# Fitting a minibinder to an AMPK glycogen-binding domain

How does a helix grip a surface where aromatic rings sit among charged and polar groups? Covering the rings keeps water away from them, but any polar group buried along the way needs a new partner. That was the problem for an 88-residue minibinder directed at an AMP-activated protein kinase glycogen-binding domain-containing protein. Every structure and binding outcome here comes from prediction, and nothing was measured.

Target sequence: MDKTNKQKNKRRKITFTLEDIEAKEVHLVGNFNDWNVGAHPMKNVGNGKWRKQLALPTGKYEYKFMVDGYWMVDPANEQTCPNCFGTYNSIVSLIV

Starting binder: QSLLGHFLRFISKVPKTKRKYKKSLNLAYRWYYEVKQLRKYISEKTYNFIISNSEILIKKYKKIIKEFEENGGGGGEEEEGEEEEEEQ

A model of the two together, with the target as the first chain:
């Protein structure tokens, strides 16, 4: 019986929010969806605010927003890491 | 590693399964949009090379994935086990 397998099945809800963005489309993109731009469109909740909730296993995730064809890091999240494109990804850690 | 070096390594990897073609398609789109945003920070020659080859790969991989789906959803096994993480 492996403790890592048991922890891997624990899922936590996380809400991603992007504010003050006037756009036609915003997508949440990250390693949790294999960087597939089309997998997680965000909901426009008005006044430039966009939201998407996911249930993810515990772990460390890298992500960005795709805003009308432009990448941007999460401006509400100071944690970033460099990537092979010479830019940065946002990081979120989900712990028990 | 240079930006061009990372891209050349990406295009040198030939996908072999439907799942790997899908991951490579996502990566080709990522190369396209990341590099498009960096236009003024890279040489015109490097920019044009990455953009045009990314566009070619996007079209090619979309076609190949469609062919996999027309073949009854499988050219290979879906029991992949855990995939090794690839650099972005």
């Amino acid at each position: 019986m492996d403790k890592t397998n048991k922890q891997k099945n624990k899922r936590r809800k996380i809400t991603f929010t992007l504010e003050d963005i006037e756009a036609k489309e915003v997508h949440l993109v990250g390693n949790f969806n294999d960087w597939n731009v089309g997998a997680h469109p965000m909901k426009n909740v008005g006044n430039g605010k966009w939201r998407k909730q996911l249930a993810l296993p515990t772990g460390k995730y890298e992500y960005k927003f795709m805003v009308d064809g432009y990448w941007m890091v999460d401006p509400a999240n100071e944690q970033t890491c460099p990537n092979c494109f010479g830019t940065y990804n946002s990081i979120v850690s989900l712990i028990v | 590693q240079s930006l061009l070096g990372h891209f050349l390594r990406f295009i040198s990897k030939v996908p072999k399964t439907k799942r790997k073609y899908k991951k490579s398609l996502n990566l080709a789109y990522r190369w396209y949009y990341e590099v498009k945003q960096l236009r003024k920070y890279i040489s015109e020659k490097t920019y044009n090379f990455i953009i045009s080859n990314s566009e070619i790969l996007i079209k090619k991989y979309k076609k190949i994935i469609k062919e996999f789906e027309e073949n009854g959803g499988g050219g290979g096994e879906e029991e992949e086990g855990e995939e090794e993480e690839e650099e972005q």

In the starting model, the binder's second helix lay across target W35, M66, W71 and F85, with target D34, K64, T87 and N89 offering polar partners. Each mutant was compared with the parent sequence, meaning the best design up to that point.

## 1. N26E/Q88H

Binder N26 hydrogen-bonded to the backbone of target D34 and touched target W35 and N36, while binder Q88 had no lasting contact. The pair was computed to be unfavorable, and no reliable binding geometry emerged. Glutamate may have been repelled by target D34, and its side chain cannot normally donate a hydrogen bond.

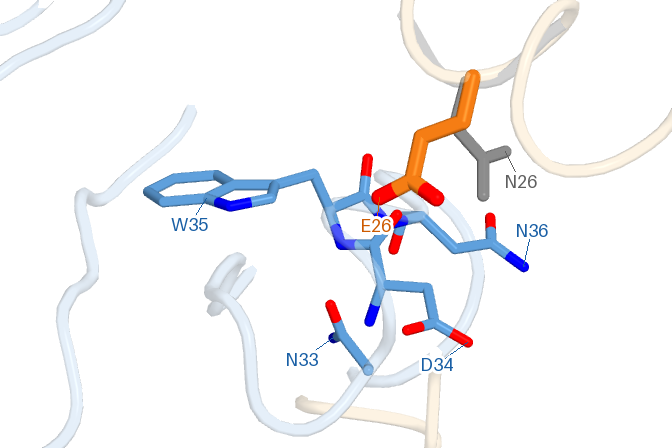
N26E overlaid on the parent pose near target D34, W35 and N36, with the old side chain gray, the new one orange and target residues blue. The close-ups each come from a single predicted structure, whose polar contacts are dashed; the description keeps to bonds found in a majority of the models.

## 2. R30Y/Y41F

Binder R30 lay against target W35, W71 and F85 and hydrogen-bonded to target N89, close to the positive target K64. Binder Y41 was outside the interface. This mutant was computed to be unfavorable, with an uncertain placement. A rigid tyrosine probably could not reproduce arginine's combination of ring contacts and polar reach.

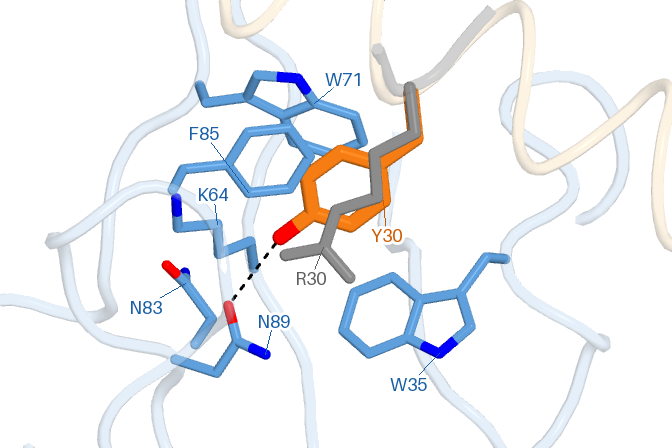
R30Y with target W35, W71, F85 and N89.

## 3. S43E/F68Y

Neither binder S43, in a loop, nor F68, in the third helix, engaged the target consistently. The replacements were computed to be strongly favorable, and both entered the parent sequence. The new residues also stayed clear of the target, so contacts do not explain the gain. An effect on the binder's own fold is possible.

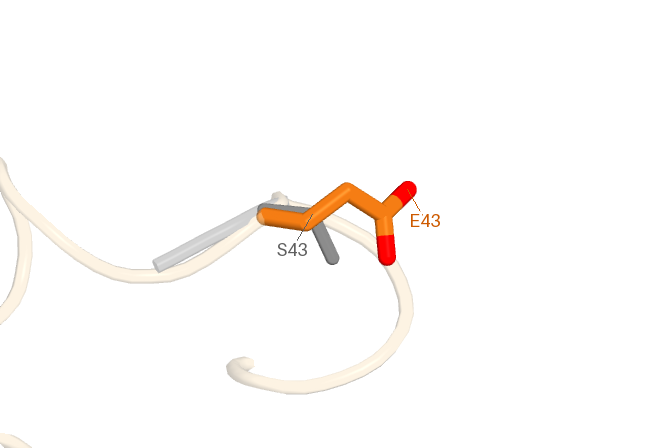
S43E, with no target residue near enough to draw.

## 4. R30E/E34D

Binder R30 spanned the target's aromatic cluster. One turn along, binder E34 formed a salt bridge with target K64, hydrogen-bonded to target T87 and touched target W71 and F85. The computed effect was strongly unfavorable, leaving no dependable complex. Likely costs were the loss of arginine's flat, positive end against the rings and aspartate's shorter reach toward the lysine.

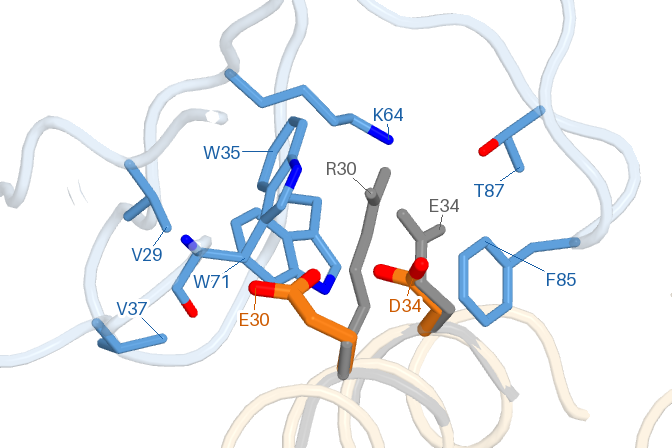
R30E/E34D overlaid on the parent pose near target W35, K64, W71 and F85.

## 5. Y33D/E34Q

Binder Y33 covered target M66 and W71, beside the salt bridge from binder E34. Replacing both was computed to be highly unfavorable, and the binder could not be placed reliably. Aspartate presumably suited the nonpolar patch poorly, while glutamine removed the charge facing target K64.

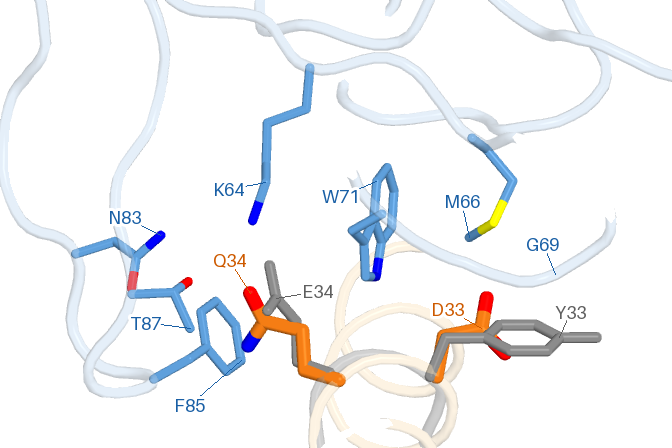
Y33D/E34Q overlaid on the parent pose near target K64, M66 and W71.

## 6. L27M/E87Q

Binder L27 only grazed target F85, and binder E87 sat in the tail without a persistent partner. This pair was computed to be favorable and was carried forward. Binder M27 brushed both target W35 and F85, Q87 remained unengaged, and binder E34 lost its hydrogen bond to target T87. Methionine's flexible reach may have helped, but the contacts were light and the replacements were not separated.

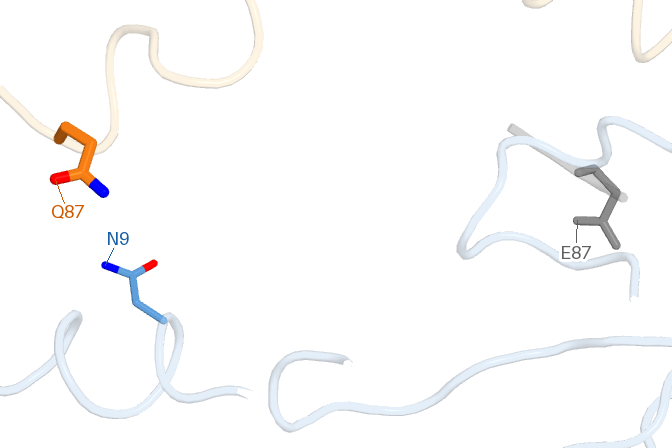
E87Q near target N9, with the old binder overlaid on the new pose.

## 7. H6Y/N53K

Binder H6, in the first helix, touched target C84, whereas binder N53 had no regular contact. The mutant was computed to be neutral, so the parent sequence stayed. Tyrosine kept the C84 contact, K53 found no partner, and binder K23 lost touch with target D34. This edge of the site appeared to accept either ring.

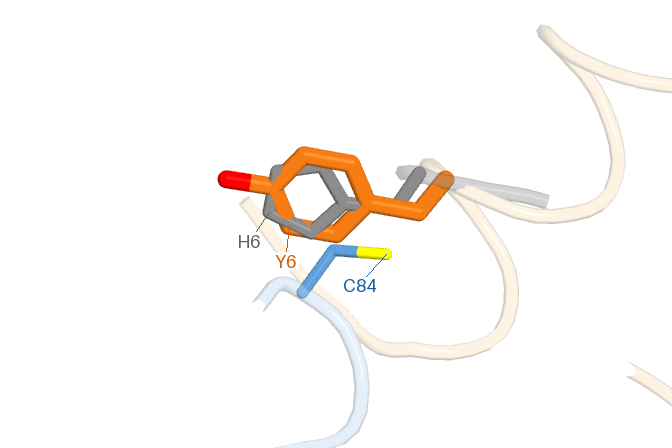
H6Y beside target C84.

## 8. G75E/E84D

Binder G75 and E84 belonged to the tail, and neither held on to the target. Their replacement was computed to make essentially no difference and was not kept. The new acids were equally unengaged, consistent with a tail exposed to solvent.

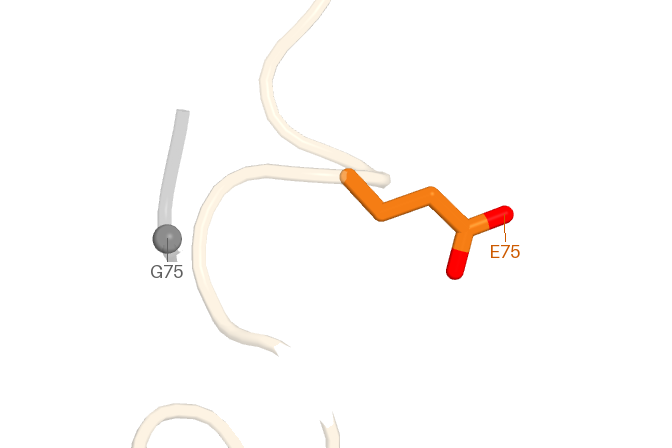
G75E, with the old binder overlaid on the new pose and no target residue in range.

## 9. Y33L/L38Q/T46I/G75E

Binder Y33 rested on target M66 and W71, and binder L38 on target T87. Binder T46 and G75 lay outside the interface. Together, the four were computed to be favorable, and all joined the parent sequence.

The binder settled into a different position. Its L33 still covered the same patch, while Q38 kept the T87 contact and added a hydrogen bond to the backbone of target F85. Binder M27 now sat firmly against target W35, and binder E34 regained its bond to target T87. I46 and E75 remained uninvolved. The added polar contacts plausibly helped, though no single replacement can take the credit.

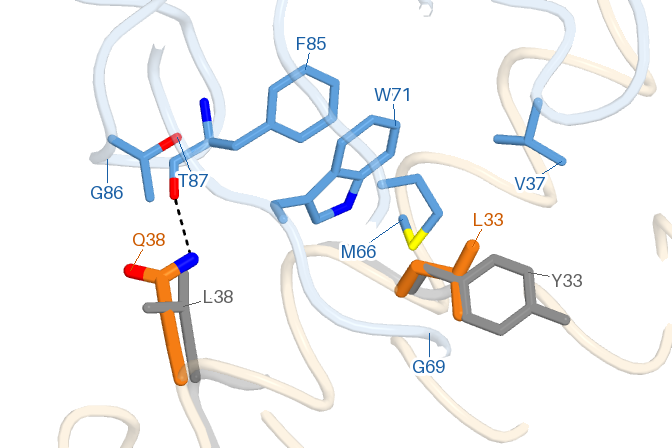
Y33L/L38Q with target M66, W71, F85 and T87.

## 10. W31I/L33I/E34T/E85D

Binder W31 touched target C84 and F85, binder L33 covered target M66 and W71, and binder E34 paired with target K64. Binder E85 had no stable partner. The set was computed to be very unfavorable and gave no trustworthy pose. Beyond losing a large ring and a charge, the helix acquired three beta-branched residues, which may have strained it.

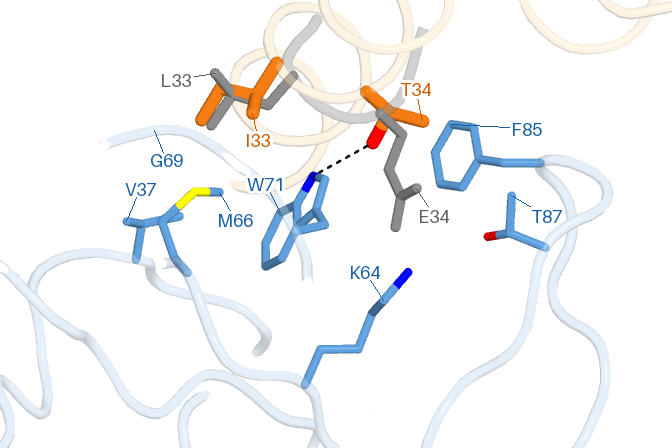
L33I/E34T with target K64, M66, W71 and F85.

## 11. E34G/Q88K

Binder E34 linked target K64 and T87, while the terminal Q88 had no fixed contact. Here the computed change was sharply unfavorable, with the docking left unresolved. Glycine removes every side-chain interaction and tends to loosen helices, making it the likelier cause.

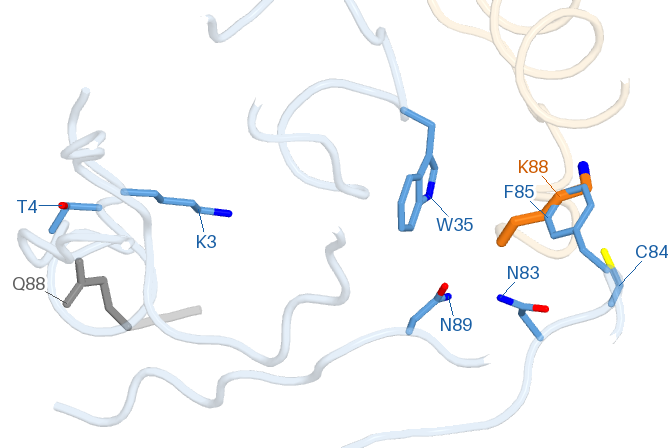
Q88K overlaid on the parent pose, with target K3, T4, C84 and F85 among the residues drawn.

## 12. E34Q/Q88E

This pair again replaced binder E34, the partner of target K64, and the unengaged binder Q88. It was computed to be strongly unfavorable. In an altered pose, binder Q34 still touched target W71 and F85 but bonded to neither K64 nor T87. Binder M27 and Q38 also lost contact with target W35 and T87, respectively. Since glutamine is about the size of glutamate, the result suggests that the charge mattered.

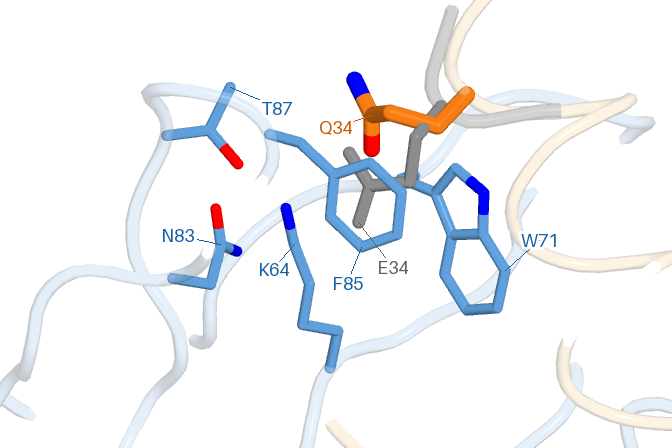
E34Q with target K64, W71, F85 and T87.

## 13. N26R/L33M

Binder N26 bonded to the backbone of target D34, and binder L33 covered target M66 and W71. The combination was computed to be very unfavorable. Binder R26 kept the backbone bond and added a salt bridge to D34, but the binder moved. Its M33 merely skimmed target G69 and W71, and its M27 left target W35. The new ion pair apparently could not offset the poorer nonpolar coverage.

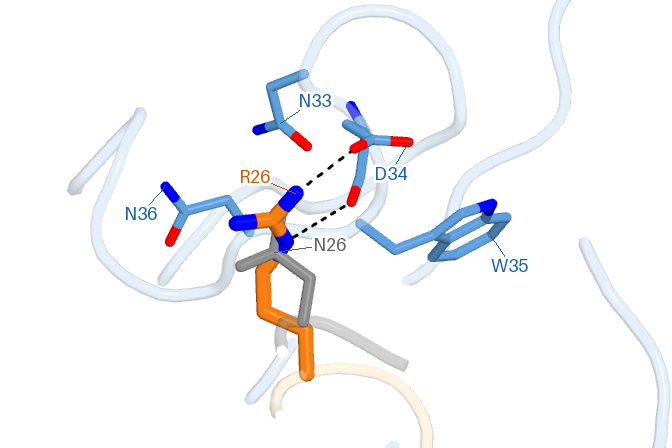
N26R beside target N33, D34, W35 and N36.

## 14. N26Y/E84Q

Binder N26 met target D34, W35 and N36, while binder E84 had no enduring contact. The computed outcome was about even, and the parent sequence was retained. Binder Y26 touched target D34 and N36, trading the backbone bond for a hydrogen bond to N36, and Q84 stayed free. One polar contact seems to have substituted for another.

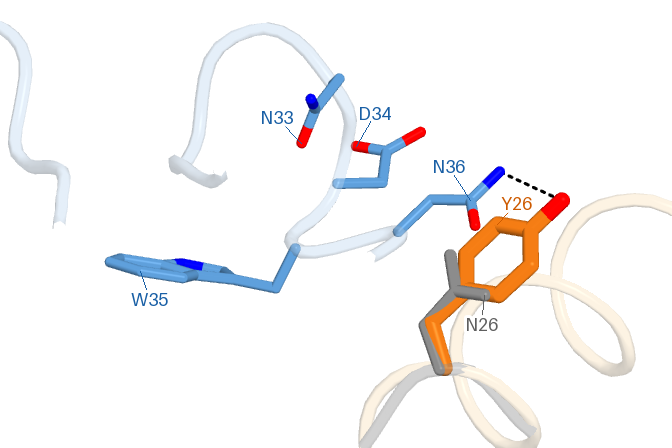
N26Y beside target D34, W35 and N36.

## 15. K23E/L33K

Binder K23 touched target D34, and binder L33 lay over target M66 and W71. These replacements were computed to be highly unfavorable. The binder repositioned, bringing its Y29 against target V37. Binder E23 now faced the negative target D34, and K33 brought a charge to the M66/W71 patch, which it still touched. Either mismatch could have contributed.

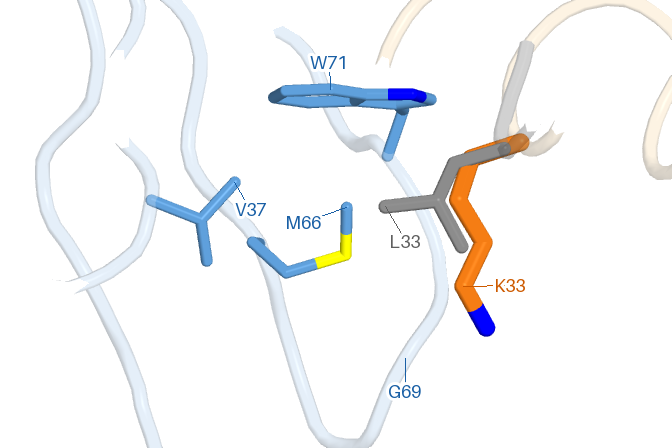
L33K with target V37, M66, G69 and W71.

## 16. K23S/E34R

Binder K23 sat beside target D34, and binder E34 neutralized target K64. A large unfavorable change was computed, and no credible binding mode remained. Arginine probably turned the attraction to K64 into repulsion, while serine may have been too short to reach target D34.

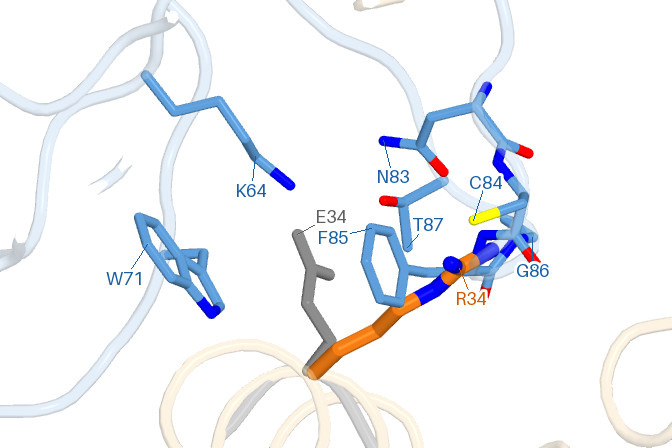
E34R overlaid on the parent pose near target K64, W71, F85 and T87.

## 17. M27A/R30S/E34D/E84M

Binder M27, R30 and E34 formed a stripe over target W35, W71 and F85, whereas binder E84 was off the interface. The mutant was computed to be strongly unfavorable and lacked a well-defined pose. Shortening all three side chains likely uncovered the rings and put target K64 and N89 out of reach.

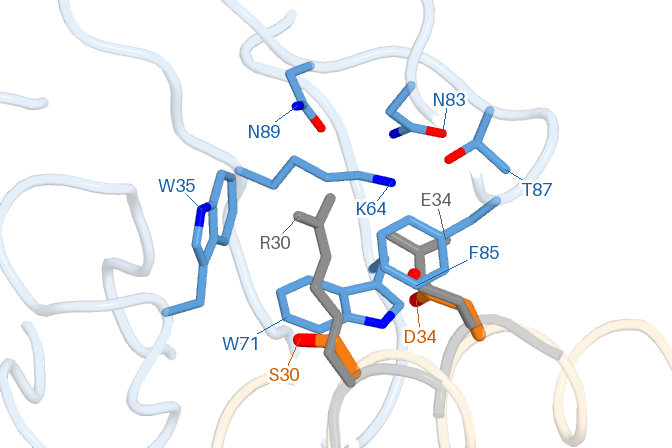
R30S/E34D overlaid on the parent pose near target W35, K64, W71 and N89.

## 18. R30L/L33I

Binder R30 combined aromatic contacts with a hydrogen bond to target N89, and binder L33 covered target M66 and W71. The pair was computed to be very unfavorable. Both new residues kept the nonpolar contacts, but the N89 bond disappeared. Removing the positive charge near target K64 did not rescue the design. Arginine's polar end may therefore matter, although isoleucine's branching could also have hurt.

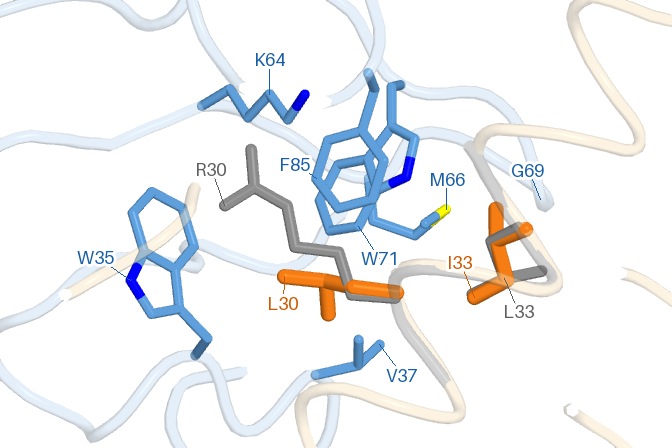
R30L/L33I with target W35, M66, W71 and F85.

## 19. E34L/Q38I

Binder E34 bonded to target K64 and T87, and binder Q38 to the backbone of target F85. Making both hydrophobic was computed to be strongly unfavorable, with no convincing complex. Neither new side chain can hydrogen-bond, so docking as before would probably have buried unpaired polar groups.

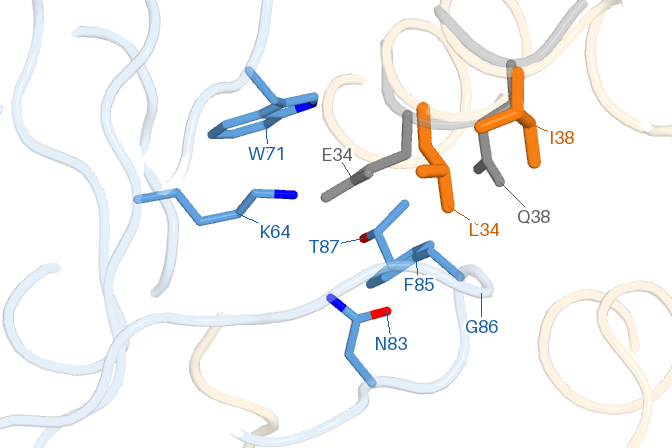
E34L/Q38I overlaid on the parent pose near target K64, F85 and T87.

## What this target wants

The best design was mutant 9, carrying L27M, Y33L, L38Q, S43E, T46I, F68Y, G75E and E87Q. It was computed to be far more favorable than the start, with a confidently predicted interface.

Final binder: QSLLGHFLRFISKVPKTKRKYKKSLNMAYRWYLEVKQQRKYIEEKIYNFIISNSEILIKKYKKIIKEYEENGGGEGEEEEGEEEEEQQ

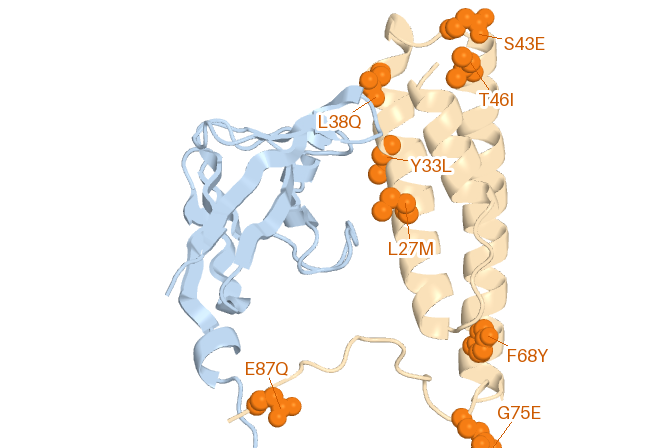
The final complex, with the target pale blue, the binder pale orange and side chains that differ from the start shown as orange spheres.

The predictions favor a second helix that covers the target's rings while pairing with the polar groups between them. At its center are binder E34, a full-length acid reaching target K64 and T87, and binder R30, lying across target W35, W71 and F85 and bonding to N89. Every mutant that replaced either fared worse, although each carried other changes too.

Around them, the models favor nonpolar cover from binder M27 on target W35 and F85, binder W31 on target C84 and F85, and binder L33 on target M66 and W71, where tyrosine also fitted. Binder Q37 and Q38 supply hydrogen bonds to the backbone of target W71 and F85, respectively. The edges look more tolerant, accepting tyrosine at binder positions 6 and 26. Positions outside the interface also deserve attention, since S43E/F68Y gave the largest computed gain.

The predictions argue against shortening, neutralizing or reversing the acid at binder position 34, and against replacing the arginine at 30. They also discourage a charge at binder position 33 and acids at 23 or 26, next to target D34.